The target is a rhodanese domain-containing protein.

Target sequence: MSVVSQFTPAAPVDAAAWFAHKLSFETDCADVHHAMQHGEQDFVLLHVIGSHDVFARRHLPGALHLPHREINAARMAQWPSETLFVVYCAGPHCNGADIAALKLAQLGRPVKMMLGGLTGWADEGFAFSLSEASNMK

Starting binder: SITKYEEYLDIFEIMIDELQNIGQEGKDLEEFRDMGRRTASGFNYAKARTEAYLAEQGGDSPEILELLEKFEETKKDFVKIYNYYLKLLQ

Structure prediction before any mutation:
């Protein structure tokens, strides 16, 4: 018996429920990019850390800047209650997206976290936006 | 190409900016310390990947060596910001 198997795996029905929950909470750079490329972006993409000037220098195409500290009911009222948000931050070492997702969920808003953040996007070789105009939309 | 590794440096700067925002807000020393540790981890990841790429390119690429120098200069800025707010928040 290896160090991998020293703890009994969950029953298949329990594992299925757990992994279904994981998929309901998370998306990734590949799926977000696919949605962009095919005109299937049915979510609002949020860059949830940093100052506006630093956001402007590098962010995902079409992302809006909404620091997780600024998330509250009043700020979110500009979007319909059913709007799906996808949040991201710098990458696997940054928990700003987790904090933003928690706040949005506590406000009753549909939300997913994009795994990998800016780092994962760079790792995939996907293009970033550097435009001030996209930041103002 | 070197593009991905230049992007890593920009991402490190983005994390430093967030750390500075947390420090300026002044509300939670432990949140600041936690973000500081995460910023250091992000730097170590980016630096290690860039060093691996340097080795892959033969170990003497002037372009990659220059980028690694920028990493170290940016690290000095990170340390300065971290120490400043760490003292301020105590």
């Amino acid at each position: 018996m290896s160090v991998v198997s020293q703890f009994t795996p969950a029953a298949p029905v329990d594992a299925a429920a757990w992994f279904a929950h994981k998929l309901s909470f998370e998306t990734d750079c590949a799926d977000v990019h696919h949605a962009m490329q095919h005109g299937e972006q049915d979510f609002v993409l949020l860059h949830v850390i940093g100052s506006h000037d630093v956001f402007a220098r590098r962010h995902l195409p079409g992302a809006l800047h909404l620091p997780h500290r600024e998330i509250n009911a009043a700020r979110m009222a500009q979007w319909p209650s059913e709007t799906l948000f996808v949040v991201y931050c710098a990458g696997p070492h940054c928990n700003g997206a987790d904090i933003a997702a928690l706040k949005l969920a506590q406000l009753g808003r549909p939300v997913k976290m994009m795994l990998g953040g800016l780092t994962g996007w760079a790792d995939e070789g996907f293009a970033f936006s550097l435009s001030e105009a996209s930041n103002m939309k | 190409s070197i593009t991905k590794y230049e992007e890593y440096l920009d991402i490190f700067e983005i994390m430093i900016d967030e750390l500075q925002n947390i420090g300026q807000e002044g509300k939670d020393l432990e949140e600041f310390r936690d973000m500081g540790r995460r910023t250091a981890s992000g730097f170590n990841y980016a630096k290690a990947r860039t060093e691996a790429y340097l080795a892959e390119q033969g170990g003497d690429s002037p372009e990659i060596l220059e980028l690694l120098e920028k990493f170290e200069e940016t690290k000095k800025d990170f340390v300065k910001i971290y120490n400043y707010y760490l003292k301020l928040l105590q």

All structures and binding outcomes here are computer predictions, not measurements.

Could E13→K give the binder a tighter predicted hold on the target?

Result: No, the modelled hold stays similar. This position on the binder's first helix makes no steady target contact as either glutamate or lysine, which probably explains why reversing its charge matters so little. The starting design remains the baseline.

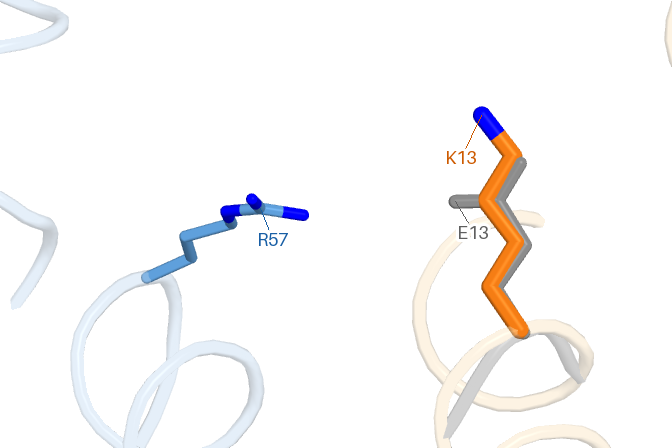
E13→K beside target R57, with the old side chain gray, the new one orange and target residues blue. These views use one predicted model apiece and draw its polar contacts as dashes; some don't hold up in repeat predictions, and the text doesn't count them.

Assume I14→W is introduced. Is binding predicted to drop?

Result: Yes, it is predicted to drop sharply. Binder I14, on the first helix, nestles against target I49, V54, R58 and L118. With tryptophan, the binder cannot be placed reliably on the target, suggesting that this largely hydrophobic site has no room for a double ring.

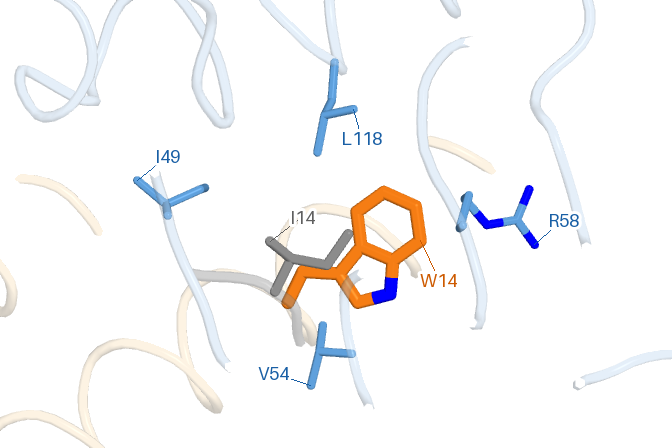
I14→W among target I49, V54, R58 and L118.

How does predicted binding shift, if at all, with D10→S?

Result: It shifts far downward in the model. Binder D10, on the first helix, rests against target R58 and forms a salt bridge with it. Serine keeps the touch but has no charge, so the lost pairing is the likely cost.

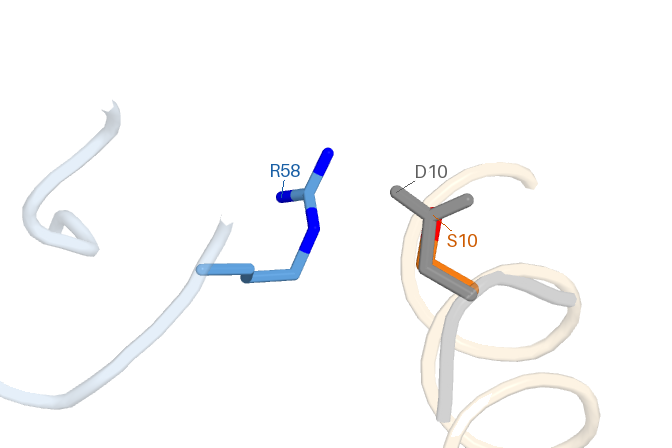
D10→S beside target R58.

So if we introduce E18→T, does computed binding go down?

Result: Yes, it is predicted to fall steeply. From the first helix, binder E18 lies against target I49, hydrogen-bonds to H68 and the G50 backbone, and forms a salt bridge with R69. Threonine, short and neutral, keeps only the backbone bond. New salt bridges from binder E13 to target R57 and binder E31 to target R69 do not compensate.

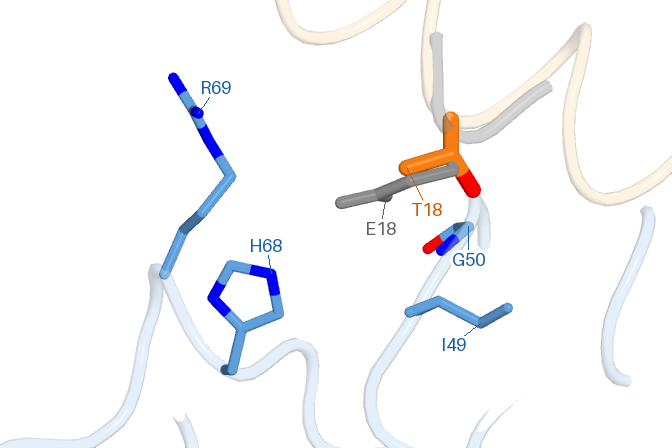
E18→T with target I49, G50, H68 and R69.

Could E7→M tighten the modelled hold?

Result: No, a looser hold is predicted. Binder E7, early in the first helix, touches target F128 and forms a salt bridge with R58. Methionine touches target A122 and F128 but leaves R58, and nonpolar contact seems a poor exchange for the charge pair.

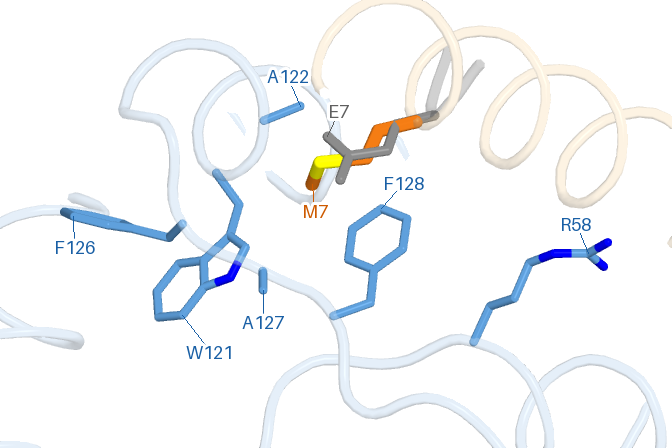
E7→M near target R58, A122 and F128.

Suppose the design carries E18→D. Is binding expected to drop?

Result: Yes, it is expected to drop. Aspartate stays against target I49 and keeps the G50 backbone bond, but loses H68 and R69. It has glutamate's charge and is one carbon shorter, so reach appears to matter here.

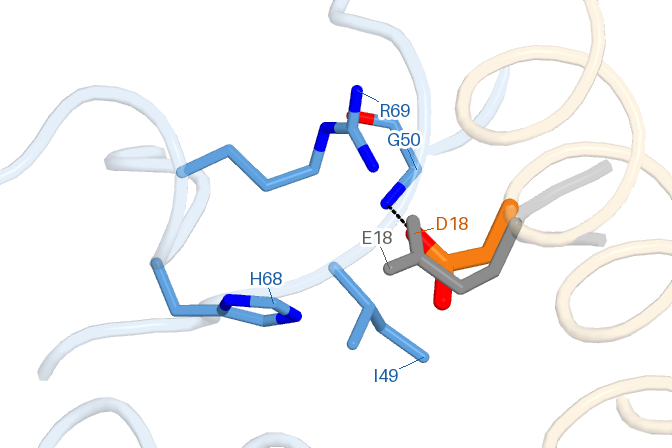
E18→D with target I49, G50, H68 and R69.

Which way, if any, does R38→F move predicted binding?

Result: The prediction moves far downward. Binder R38, on the second helix, lies against target H93 and N95, whereas phenylalanine meets H93 and C94. Binder M15, S41 and Y45 all lose contact with target H93, suggesting that the rigid ring disturbs the surrounding fit. Binder I11 gains contact with target T119 and binder E13 pairs with target R57, without rescuing the design.

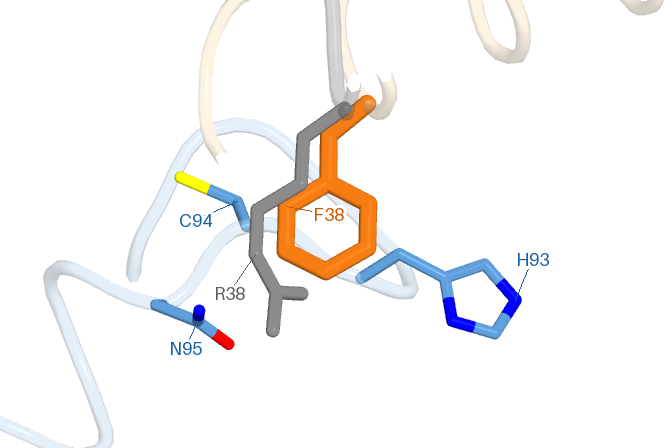
R38→F beside target H93, C94 and N95.

If we introduce Y45→R, does modelled binding go down?

Result: No, it is predicted to hold steady, and the baseline is unchanged. Binder Y45, on the second helix, touches target H93 and T119 and hydrogen-bonds to D123. Arginine keeps only the H93 contact. Two additions may offset the loss: binder S41 hydrogen-bonds to target H93, and binder R49 forms a salt bridge with target D123.

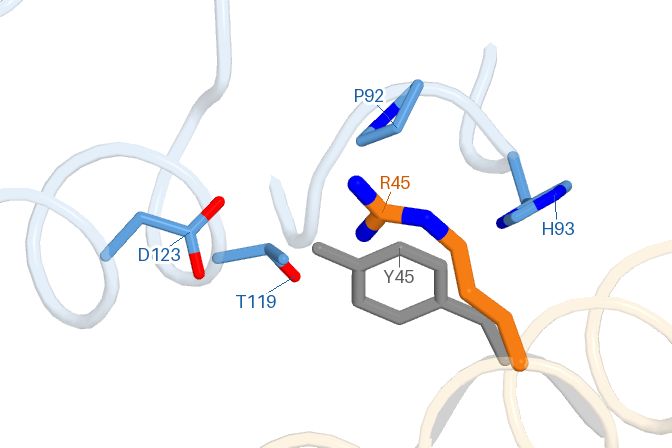
Y45→R with target P92, H93, T119 and D123.

Could Y45→H give a tighter computed hold?

Result: Yes, a tighter hold is predicted, and this design becomes the baseline. Histidine gives up tyrosine's contacts with target T119 and D123 and only grazes H93. Salt bridges appear from binder R49 to target D123 and binder E31 to target R69. The R49 bridge also forms with Y45→R, so it is unlikely to explain the gain alone; a smaller side chain may help.

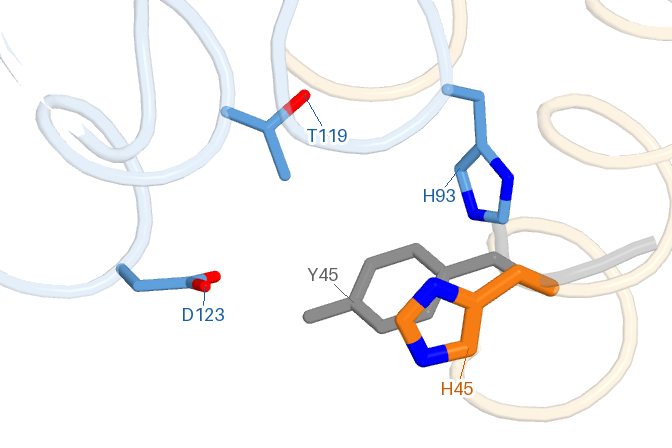
Y45→H with target H93, T119 and D123.

Assume D10→S is made on this new baseline. Is binding predicted to drop?

Result: Yes, the predicted drop is again large. Serine now hydrogen-bonds to target R58 as well as touching it, but a neutral hydrogen bond apparently cannot replace aspartate's salt bridge.

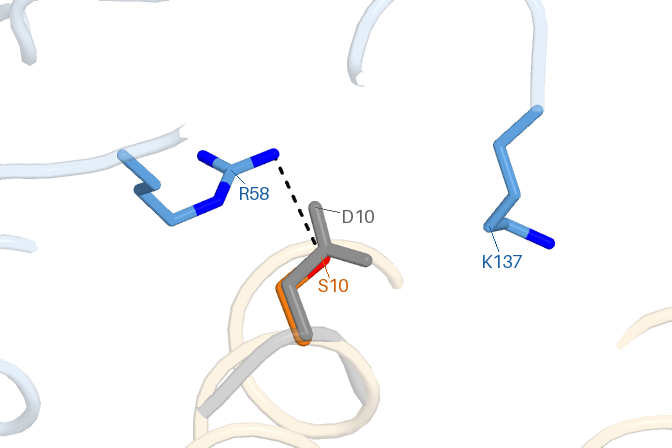
D10→S with target R58 and K137.

How does computed binding shift, if at all, with K4→H?

Result: It shifts downward in the model. Binder K4, near the start of the first helix, rests on target A122. Histidine keeps that contact, hydrogen-bonds to the A122 backbone and also touches target D123. These added contacts do not explain the decline.

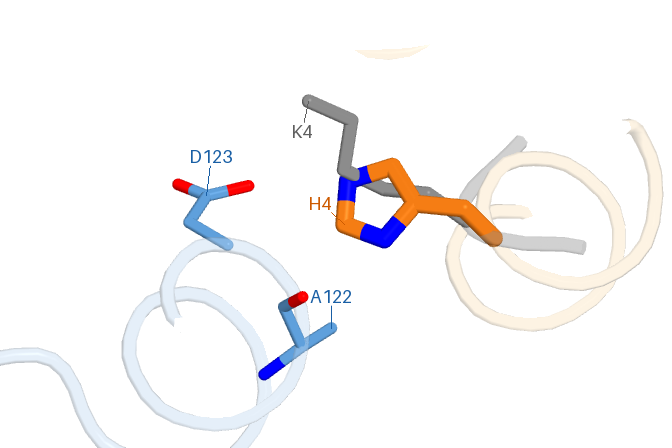
K4→H beside target A122 and D123.

So with G42→F, does predicted binding go down?

Result: Yes, it is predicted to fall a long way. Binder G42, on the second helix, only brushes target H93. Phenylalanine presses against that histidine, as binder H45 now does, while binder S41 loses it and binder I11 loses target A90. The space left by glycine probably lets its neighbours settle into place.

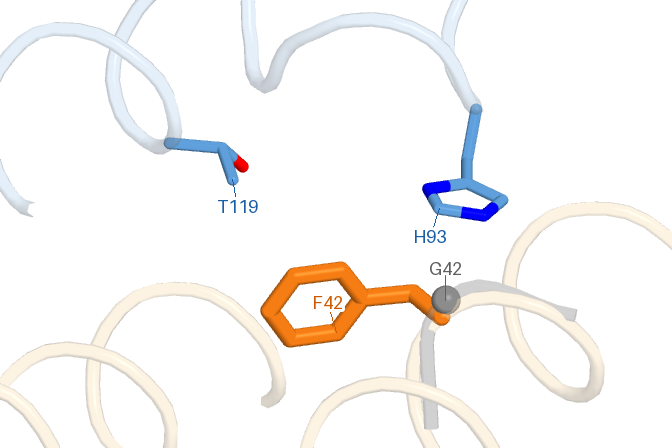
G42→F near target H93 and T119.

Could E7→L strengthen the modelled hold?

Result: No, a much looser hold is predicted. Leucine touches target R58, A122 and F128, as glutamate does in this baseline, but cannot form the R58 salt bridge. Binder K4 also loses target A122, binder I14 loses target R58, and binder R38 loses a hydrogen bond to the target H93 backbone. Together with E7→M, this points to a need for negative charge.

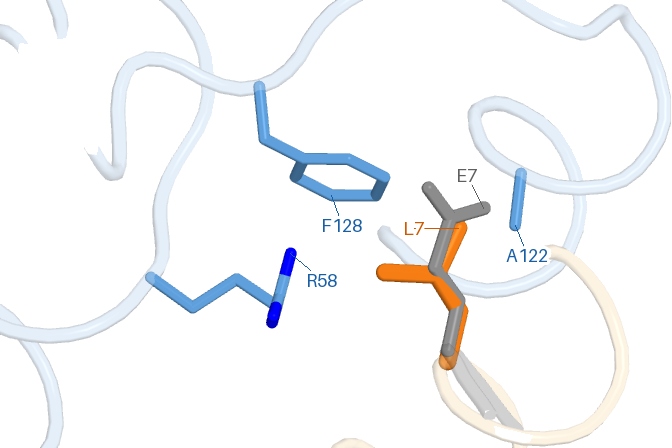
E7→L with target R58, A122 and F128.

Suppose we make E18→G. Is binding expected to drop?

Result: Yes, it is expected to drop greatly. In this baseline, binder E18 touches target I49 and hydrogen-bonds to H68 and the G50 backbone, while glycine merely skims G50. Binder M15 gains target C94, but binder K4 loses target A122 and binder R38 loses its bond to target H93. Threonine, aspartate and glycine all forfeit the bond to target H68, a plausible shared cause.

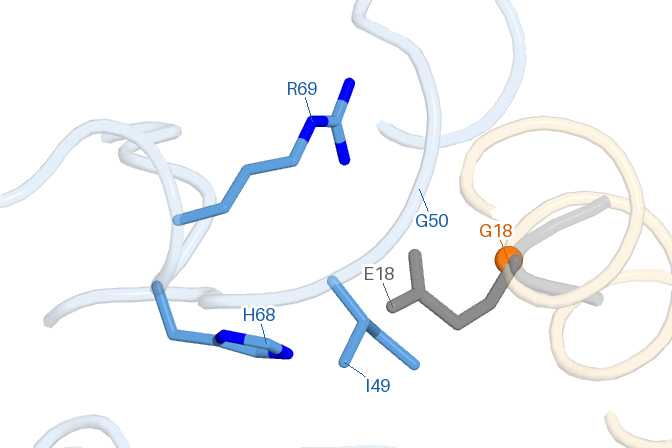
E18→G with target I49, G50, H68 and R69.

Which way, if any, does predicted binding shift with I22→Y?

Result: It shifts upward in the model, and Y22 joins H45 in the baseline. Binder I22, on the first helix, scarcely reaches target R69, whereas tyrosine lies against target H68, whose ring may suit an aromatic partner. Elsewhere, binder M15 gains contact with target C94, and binder E31 loses its salt bridge to target R69.

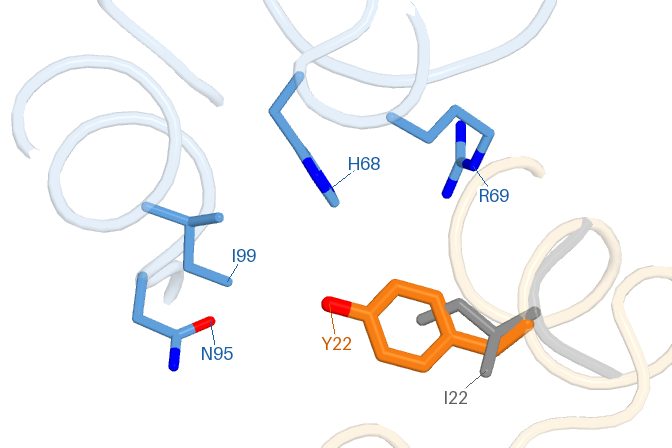
I22→Y with target H68, R69, N95 and I99.

If we introduce H45→D, does computed binding go down?

Result: No, it is predicted to go up, and the mutation is kept. In the baseline, binder H45 hydrogen-bonds to target H93, which aspartate hardly touches, so the contacts do not explain the gain. A preference for shorter side chains would fit all the variants here, but remains an inference.

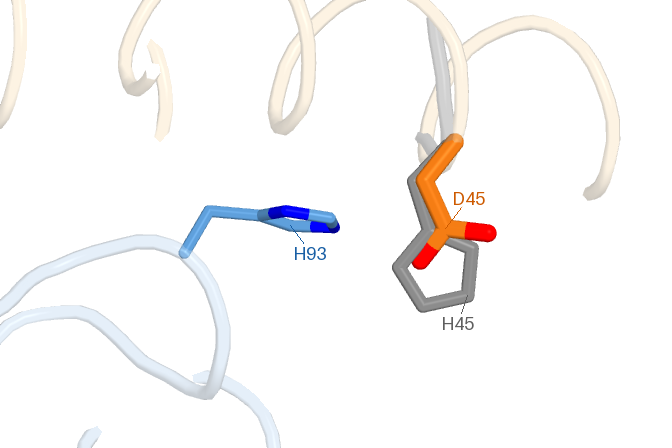
H45→D beside target H93.

The best design overall carries I22→Y + Y45→D and is predicted to bind far better than the start, with a confidently modelled interface.

Final binder: SITKYEEYLDIFEIMIDELQNYGQEGKDLEEFRDMGRRTASGFNDAKARTEAYLAEQGGDSPEILELLEKFEETKKDFVKIYNYYLKLLQ

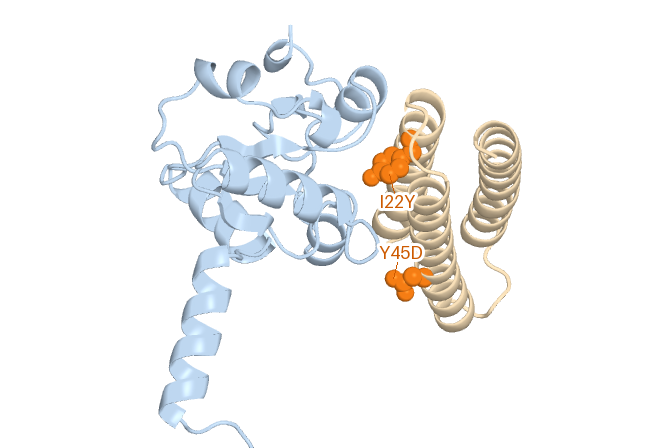
The final complex, with the target pale blue, the binder pale orange and the side chains from I22→Y + Y45→D as orange spheres.

The predictions favor a first helix with a hydrophobic centre flanked by acids. Binder I11, I14 and M15 cover the target patch around I49, V54, A90 and L118. On one side, binder E7 and D10 pair with target R58. On the other, binder E18 appears to need glutamate's length to reach target H68 and R69, and tyrosine is favored over isoleucine at binder position 22. Binder Y8, D17 and E25 add polar links to target D123, S51 and R69 respectively, though no mutation tests them.

On the second helix, the predictions favor keeping R38 against target H93 and N95, glycine at 42, and a short side chain at 45, with aspartate the best of those tried. They argue against bulky aromatic rings at binder positions 14, 38 and 42, histidine in place of K4, removing the charge of E7 or D10, and shortening E18.